# Reshaping a nanobody around a helical leucine

One leucine stood out on a helix of the target, a putative pre-16S rRNA nuclease from the Bacteroidota/Chlorobiota group. The starting nanobody gathered side chains around it and hydrogen-bonded to its backbone.

Target sequence: MGRIMCFDYGSKRIGVAVTDELRIISSPLATCPSNEIFDFITTYLIDHVVNKFIVGMPIDMRGKNTHATNPTKDFINKLKKKYSHISIDTYDERLTSRIAKDAILLMGKNKKYRRNKSNIDKISASIILQSYLKRNEL

Starting nanobody: QWQLVESGGGLVQAGGSLRLSCTASGFTLEDRVVGWYRQTAGNEREWVAFILEPRLTVYADSVKGRFTISRDNAKNTVYLQMNSLKPEDTAVYYCATPDDRRPGSISWGQGTPVTVSS

Predicted starting complex, target first:
Amino acid sequence: MGRIMCFDYGSKRIGVAVTDELRIISSPLATCPSNEIFDFITTYLIDHVVNKFIVGMPIDMRGKNTHATNPTKDFINKLKKKYSHISIDTYDERLTSRIAKDAILLMGKNKKYRRNKSNIDKISASIILQSYLKRNEL
Amino acid sequence: QWQLVESGGGLVQAGGSLRLSCTASGFTLEDRVVGWYRQTAGNEREWVAFILEPRLTVYADSVKGRFTISRDNAKNTVYLQMNSLKPEDTAVYYCATPDDRRPGSISWGQGTPVTVSS
């Protein structure tokens, strides 16, 4: 069974998380500049089997778009074109946004908060992925 | 009443182990982001670890591989297992979680002191 890789898309930075090969645990992997994401993915795939991508979808309650929805859809389309053999799912970020905000709050009260901004983005991706695993547990 | 209580601190020799407990009353810790912090005199509180889900844990580099954070929902308690303790780990240890009553604020426990002697 191959890994799942999850993205928390942003216009400047993308948080990345992956599962283990058995899809039991999500772990933060990287925070990647958005213009370098495809080189990052291609490099990772040299040494690891990934069978599924998850992209967090920034949708409000009841499915209304946010300012980030169209750029995220564009990212999904680029993933489909470049990695046509890897399935792609989306995950509604409304369920995980409070947890990500809480993690930022707990980490961000001193100088370490500023040093940990890239960790927060990849932790956010890991929260999305862990929530996906819990909901889709067989 | 919203309260976090830390326990399990004490005096231990370098290389020893302690398990700290953080128990909540007046609310549940299940599905909450909970963190452990530590503070030495004259310094800001330093983040140590936090737990977001039963299996999603994150550690500061200085404690990775030595400390383990875990959760027991039946006891409404979060633990910090501290192994291979060093004198540098000497601090007052606090647990924390966001305070639902005051958005943007953190609920802190009173702290449990840990002393690691050489």

Every statement about binding here, like every structure, came from prediction rather than measurement. Numbering is sequential along each chain, not an antibody scheme, and residues are the nanobody's unless assigned to the target.

The leucine, target L106, met the nanobody's V33 in CDR1, Y37 in the framework, and P98 and I106 in CDR3. Nearby, CDR2 covered target I99, M107, I123, I127 and Q130. Each design was compared with its parent sequence, the best found up to then.

## Design 1: R55M and P98Y

R55M with P98Y ranked worse than the start and gave no reliable pose. R55 had hydrogen-bonded to the backbone of target I24, which methionine cannot do. P98 had rested against target D102, L105 and L106, where tyrosine may have been too bulky.

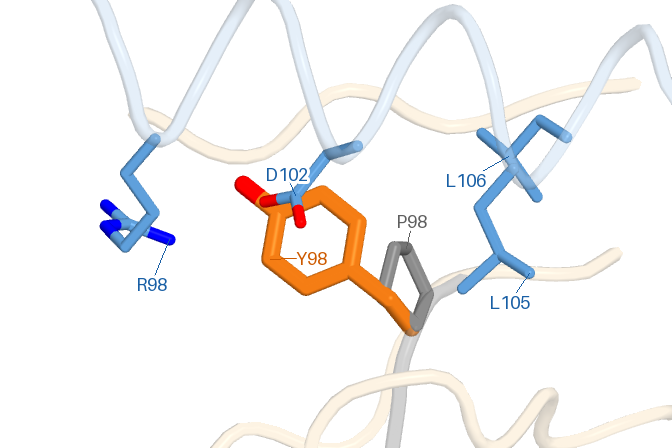
P98Y overlaid on the parent pose, with the old side chain gray, the new one orange, and target R98, D102, L105 and L106 blue. Each close-up shows one of several predicted models, with close polar atoms joined by dashes; some don't hold up in repeat predictions, and the text doesn't count them.

## Design 2: F50Y and P98H

F50Y and P98H underperformed in silico, leaving the binding mode uncertain. F50 had touched target A103 and M107, a nonpolar patch perhaps unsuited to a hydroxyl, and histidine again enlarged position 98.

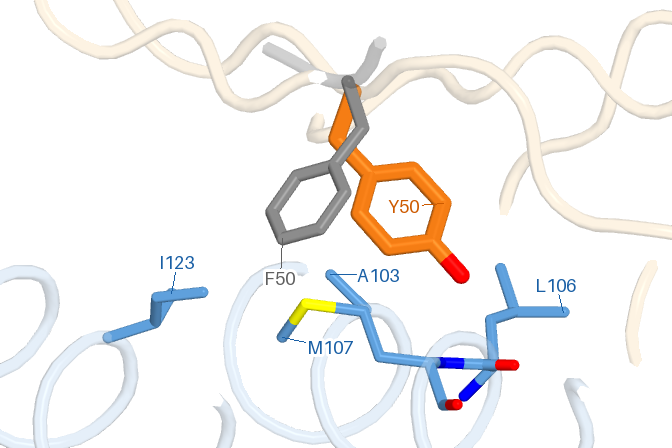
F50Y beside target A103, L106, M107 and I123.

## Design 3: V34S and L52K

Predicted affinity decreased with V34S and L52K, and no dependable complex emerged. L52 had lain against target I99 and I127, where burying a charge would probably be costly. V34 had lacked steady target contact, though serine might have disturbed the fold.

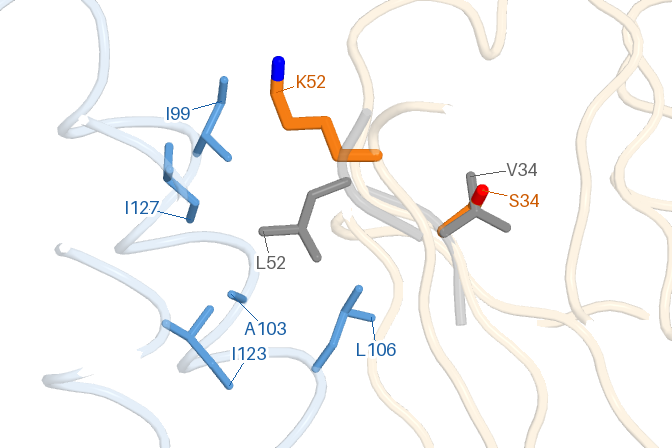
L52K and V34S overlaid on the parent pose near target I99, A103 and I127.

## Design 4: E53S and I106L

E53S with I106L left the ranking essentially unchanged. E53 had touched target Q130, and I106 had touched target L105, L106 and K109. The new pose was too uncertain to show whether these contacts survived.

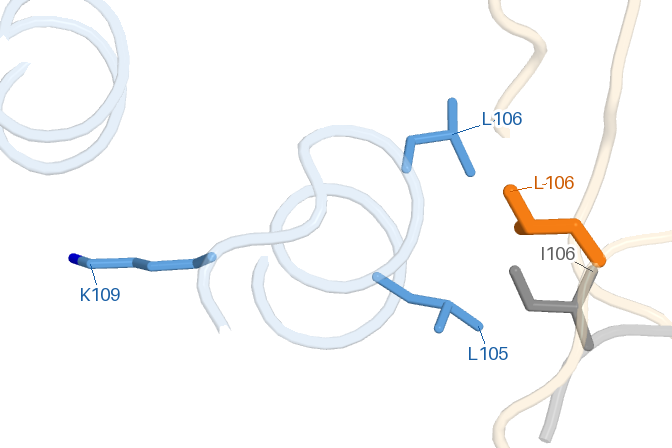
I106L beside target L105, L106 and K109.

## Design 5: E53L and P98A

E53L with P98A outperformed the start in silico and became the parent sequence. L53 kept the contact with target Q130 and added target I99, while A98 only grazed proline's former partners. Extending CDR2's hydrophobic surface plausibly helped, although neither substitution was tested alone.

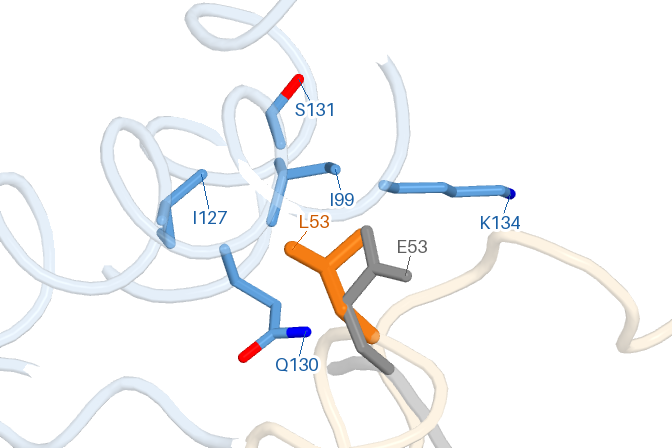
E53L among target I99, I127, Q130 and S131.

## Design 6: D31Y, A96I and I106Y

Together, D31Y, A96I and I106Y were computed to be unfavorable, with no trustworthy pose. D31 had lacked a steady partner, but A96 had brushed target L106, and I106 had leaned on target L105 and L106. Larger CDR3 side chains may have crowded these leucines.

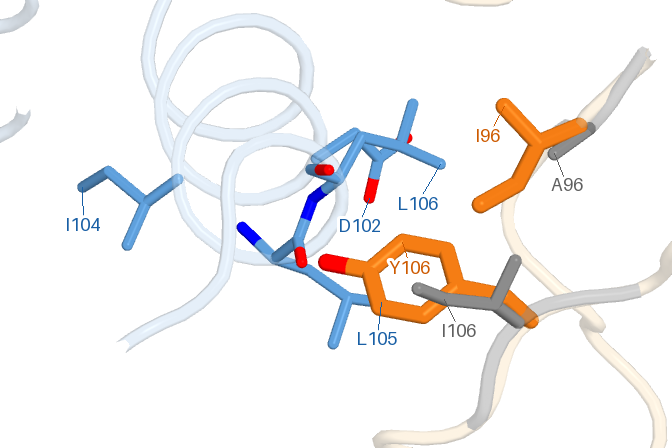
I106Y and A96I overlaid on the parent pose near target D102, L105 and L106.

## Design 7: D31N and T97I

D31N and T97I ranked about level with the parent sequence and were not kept. N31 skimmed target I99 and K134, and position 97 still only grazed target L106. R32 gained a salt bridge to target D102, perhaps offset by L52 losing target I99.

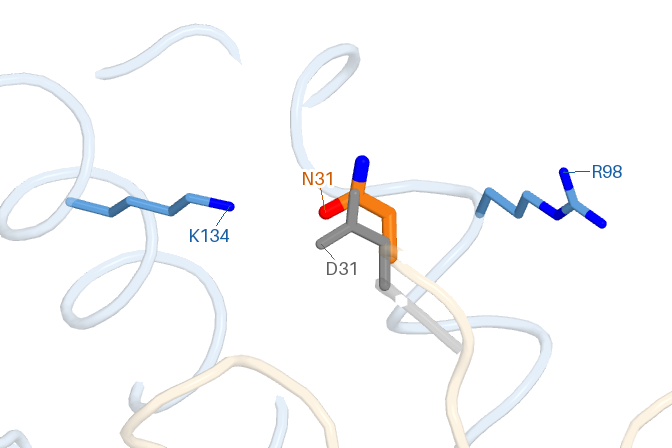
D31N near target R98 and K134.

## Design 8: F50M and L52M

Predicted affinity held steady with F50M and L52M, so the parent sequence stayed. Both methionines kept the old contacts and reached target A103, and M52 added target I123. This patch seemed to accept other nonpolar shapes without rewarding the extra contact.

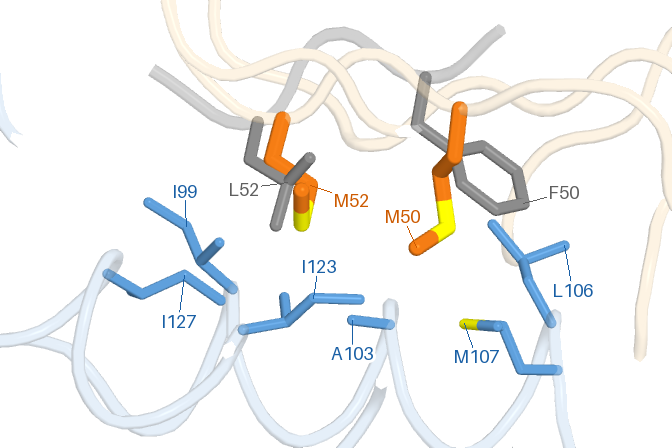
L52M and F50M against target I99, A103, M107, I123 and I127.

## Design 9: V58I, P103G and I106L

The design carrying V58I, P103G and I106L ranked worse and could not be placed reliably. V58 had touched target I123, I106 had touched target L105 and L106, and P103 had no steady partner. These contacts did not explain the loss, though glycine may have loosened CDR3.

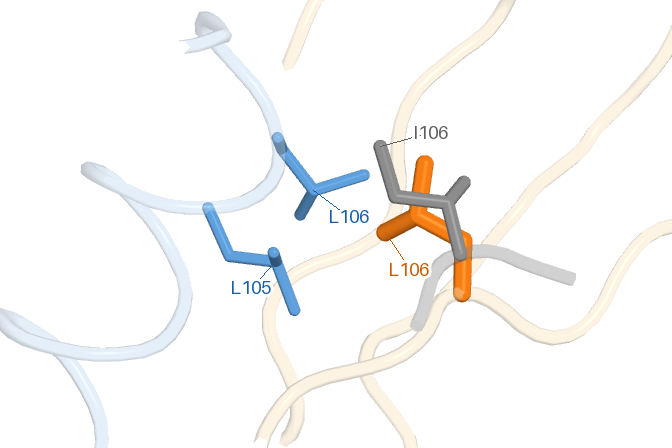
I106L next to target L105 and L106.

## Design 10: R55Y and A98S

R55Y with A98S was computed to be roughly neutral and was set aside. Position 55 traded target I25 for target Q130, and the small S98 hydrogen-bonded to target D102. Possibly balancing this, L52 lost target I99 and L56 lost target Q130.

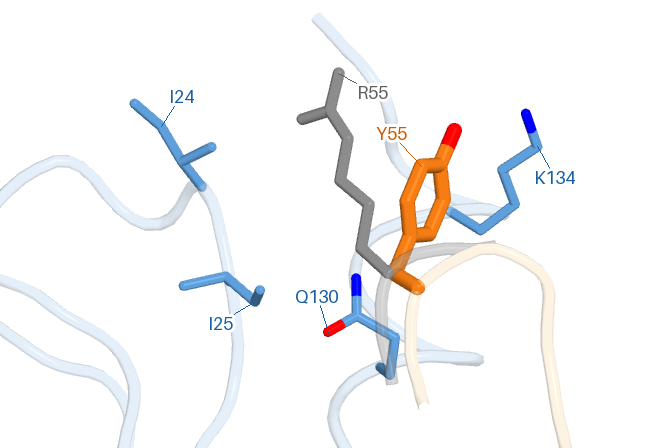
R55Y near target I24, I25, Q130 and K134.

## Design 11: E30R, D31N and R55G

With E30R, D31N and R55G, predicted affinity increased sharply, and all were carried forward. Previously unengaged CDR1 positions reached the target's C-terminal end: R30 hydrogen-bonded to the backbone of target E137, and N31 met target L138.

G55 gave up target I25 and V58 lost target I123, but P54 gained target L138 and a backbone hydrogen bond to target Q130. Glycine may have let CDR2 settle differently, while removing acidic side chains may have eased the approach to target E137.

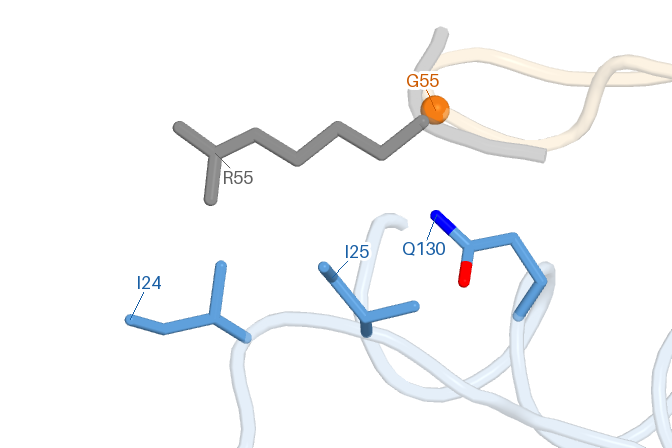
R55G near target I24, I25 and Q130.

## Design 12: R32H and A96W

R32H and A96W underperformed heavily in silico, yielding no credible pose. R32 had made no steady contact, whereas A96 had sat just within reach of target L106. Like isoleucine before it, tryptophan probably needed more room than position 96 offered.

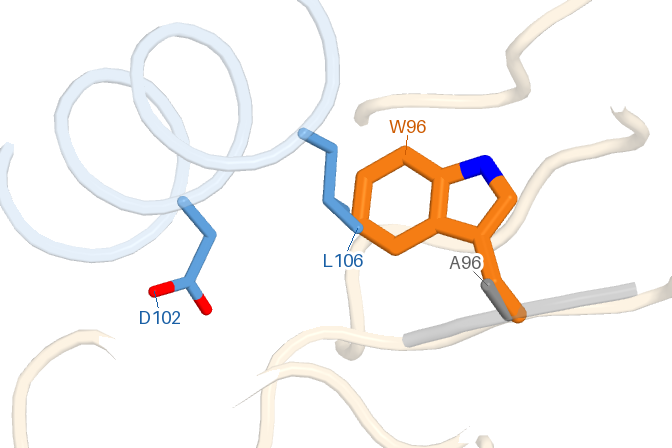
A96W overlaid on the parent pose near target D102 and L106.

## Design 13: R32S, L53R and L56P

R32S, L53R and L56P ranked far worse, and the pose was unresolved. In the parent sequence, L53 had nestled among target I99, I127, Q130 and S131, with L56 also on target I127 and Q130. Arginine likely suited this partly nonpolar surface poorly, and proline may have distorted CDR2.

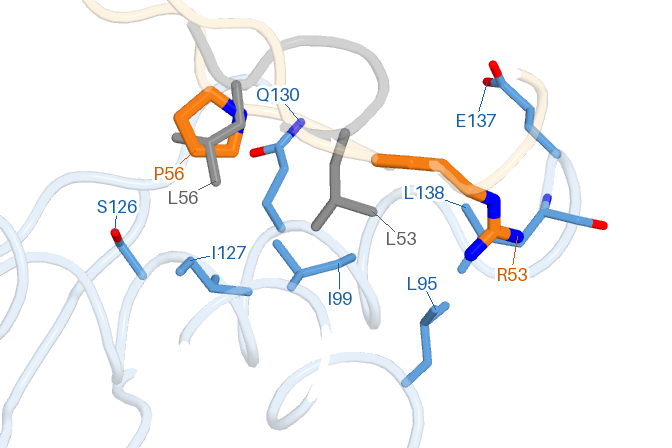
L53R and L56P overlaid on the parent pose near target I99, I127 and Q130.

## Design 14: L53S and L56N

L53S with L56N was computed to be strongly unfavorable. S53 held none of leucine's contacts steadily, and N56 merely brushed target S126, I127 and Q130. L52 also lost target I99, and CDR1 lost target E137 and L138, suggesting that the replaced leucines had helped seat both loops.

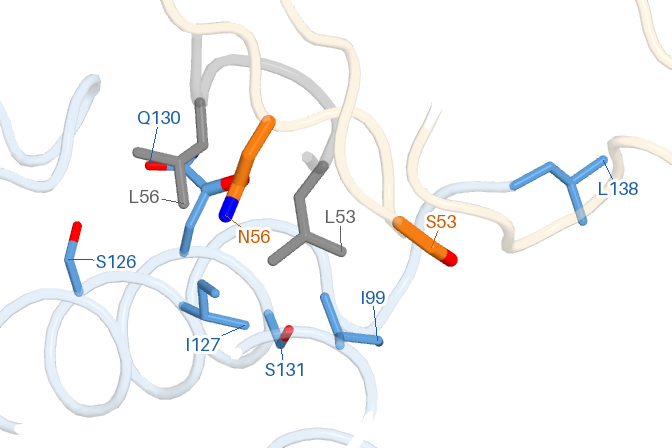
L56N and L53S beside target I99, S126, I127 and Q130.

## Design 15: V58I and P103R

V58I with P103R ranked better and became the parent sequence. Position 58 went from resting on target M107 to lightly touching target I120 and I123, while position 103 remained without steady contact. Elsewhere, the N31 backbone gained a hydrogen bond to target R98, so the benefit may have been indirect.

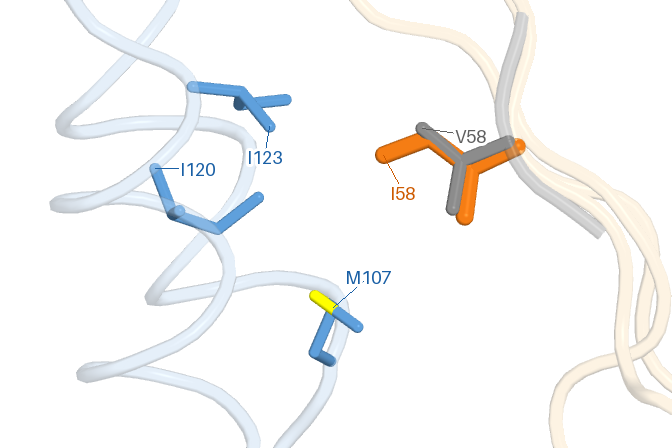
V58I near target M107, I120 and I123.

## Design 16: R30G, L53R and S105F

Predicted affinity decreased steeply with R30G, L53R and S105F, and no convincing pose was found. Glycine removed the side chain that had bonded to target E137, and phenylalanine added bulk where S105 had grazed target L105. Arginine again replaced the leucine on target I99 and I127, making it a likely but unproven cause.

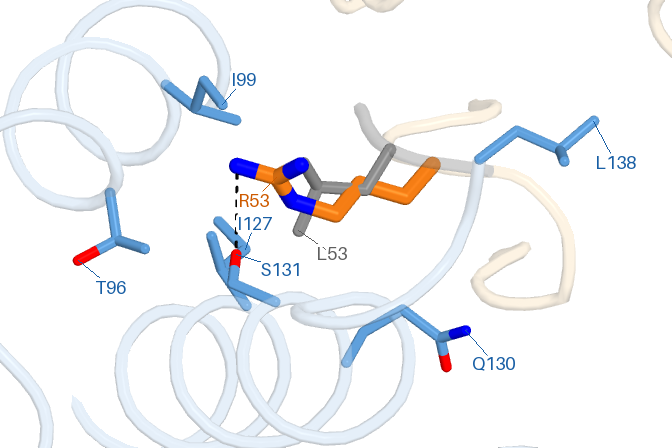
L53R among target I99, I127, Q130 and S131.

## The resulting nanobody

Design 15 was the best overall. Carrying E30R, D31N, E53L, R55G, V58I, P98A and P103R, it ranked far better than the start and had a confidently predicted interface.

Final sequence: QWQLVESGGGLVQAGGSLRLSCTASGFTLRNRVVGWYRQTAGNEREWVAFILLPGLTIYADSVKGRFTISRDNAKNTVYLQMNSLKPEDTAVYYCATADDRRRGSISWGQGTPVTVSS

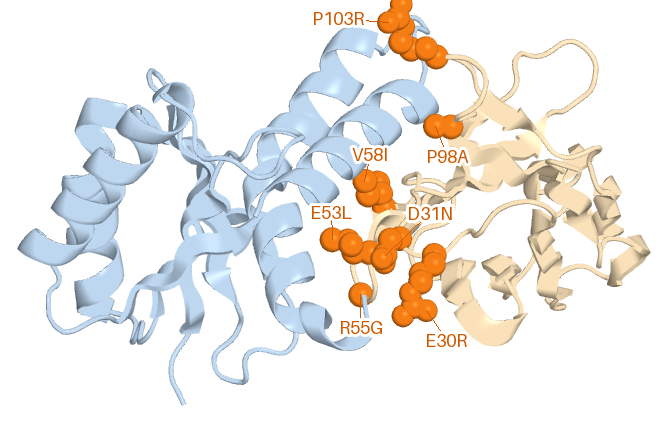
The final complex, with the target pale blue, the nanobody pale orange, and side chains that differ from the start as orange spheres.

## What the predictions favored

The predictions favored a nonpolar CDR2 face, with L52, L53 and L56 covering the patch around target I99 and I127, and W47 and F50 on target M107. Methionines were tolerated at 50 and 52. V33, Y37, F50 and I106 surrounded target L106, with Y37 bonding to its backbone.

At the rim, the preferred designs had R30 and N31 in place of acidic residues, together with G55 beside a P54 backbone bonded to target Q130. Small side chains fared best at 96 and 98. Because substitutions always came in groups, these preferences remained inferences, but the predictions argued against bulk at 96 or 98, positive charge at 52 or 53, and replacing the leucines at 53 and 56 with polar residues or, at 56, proline.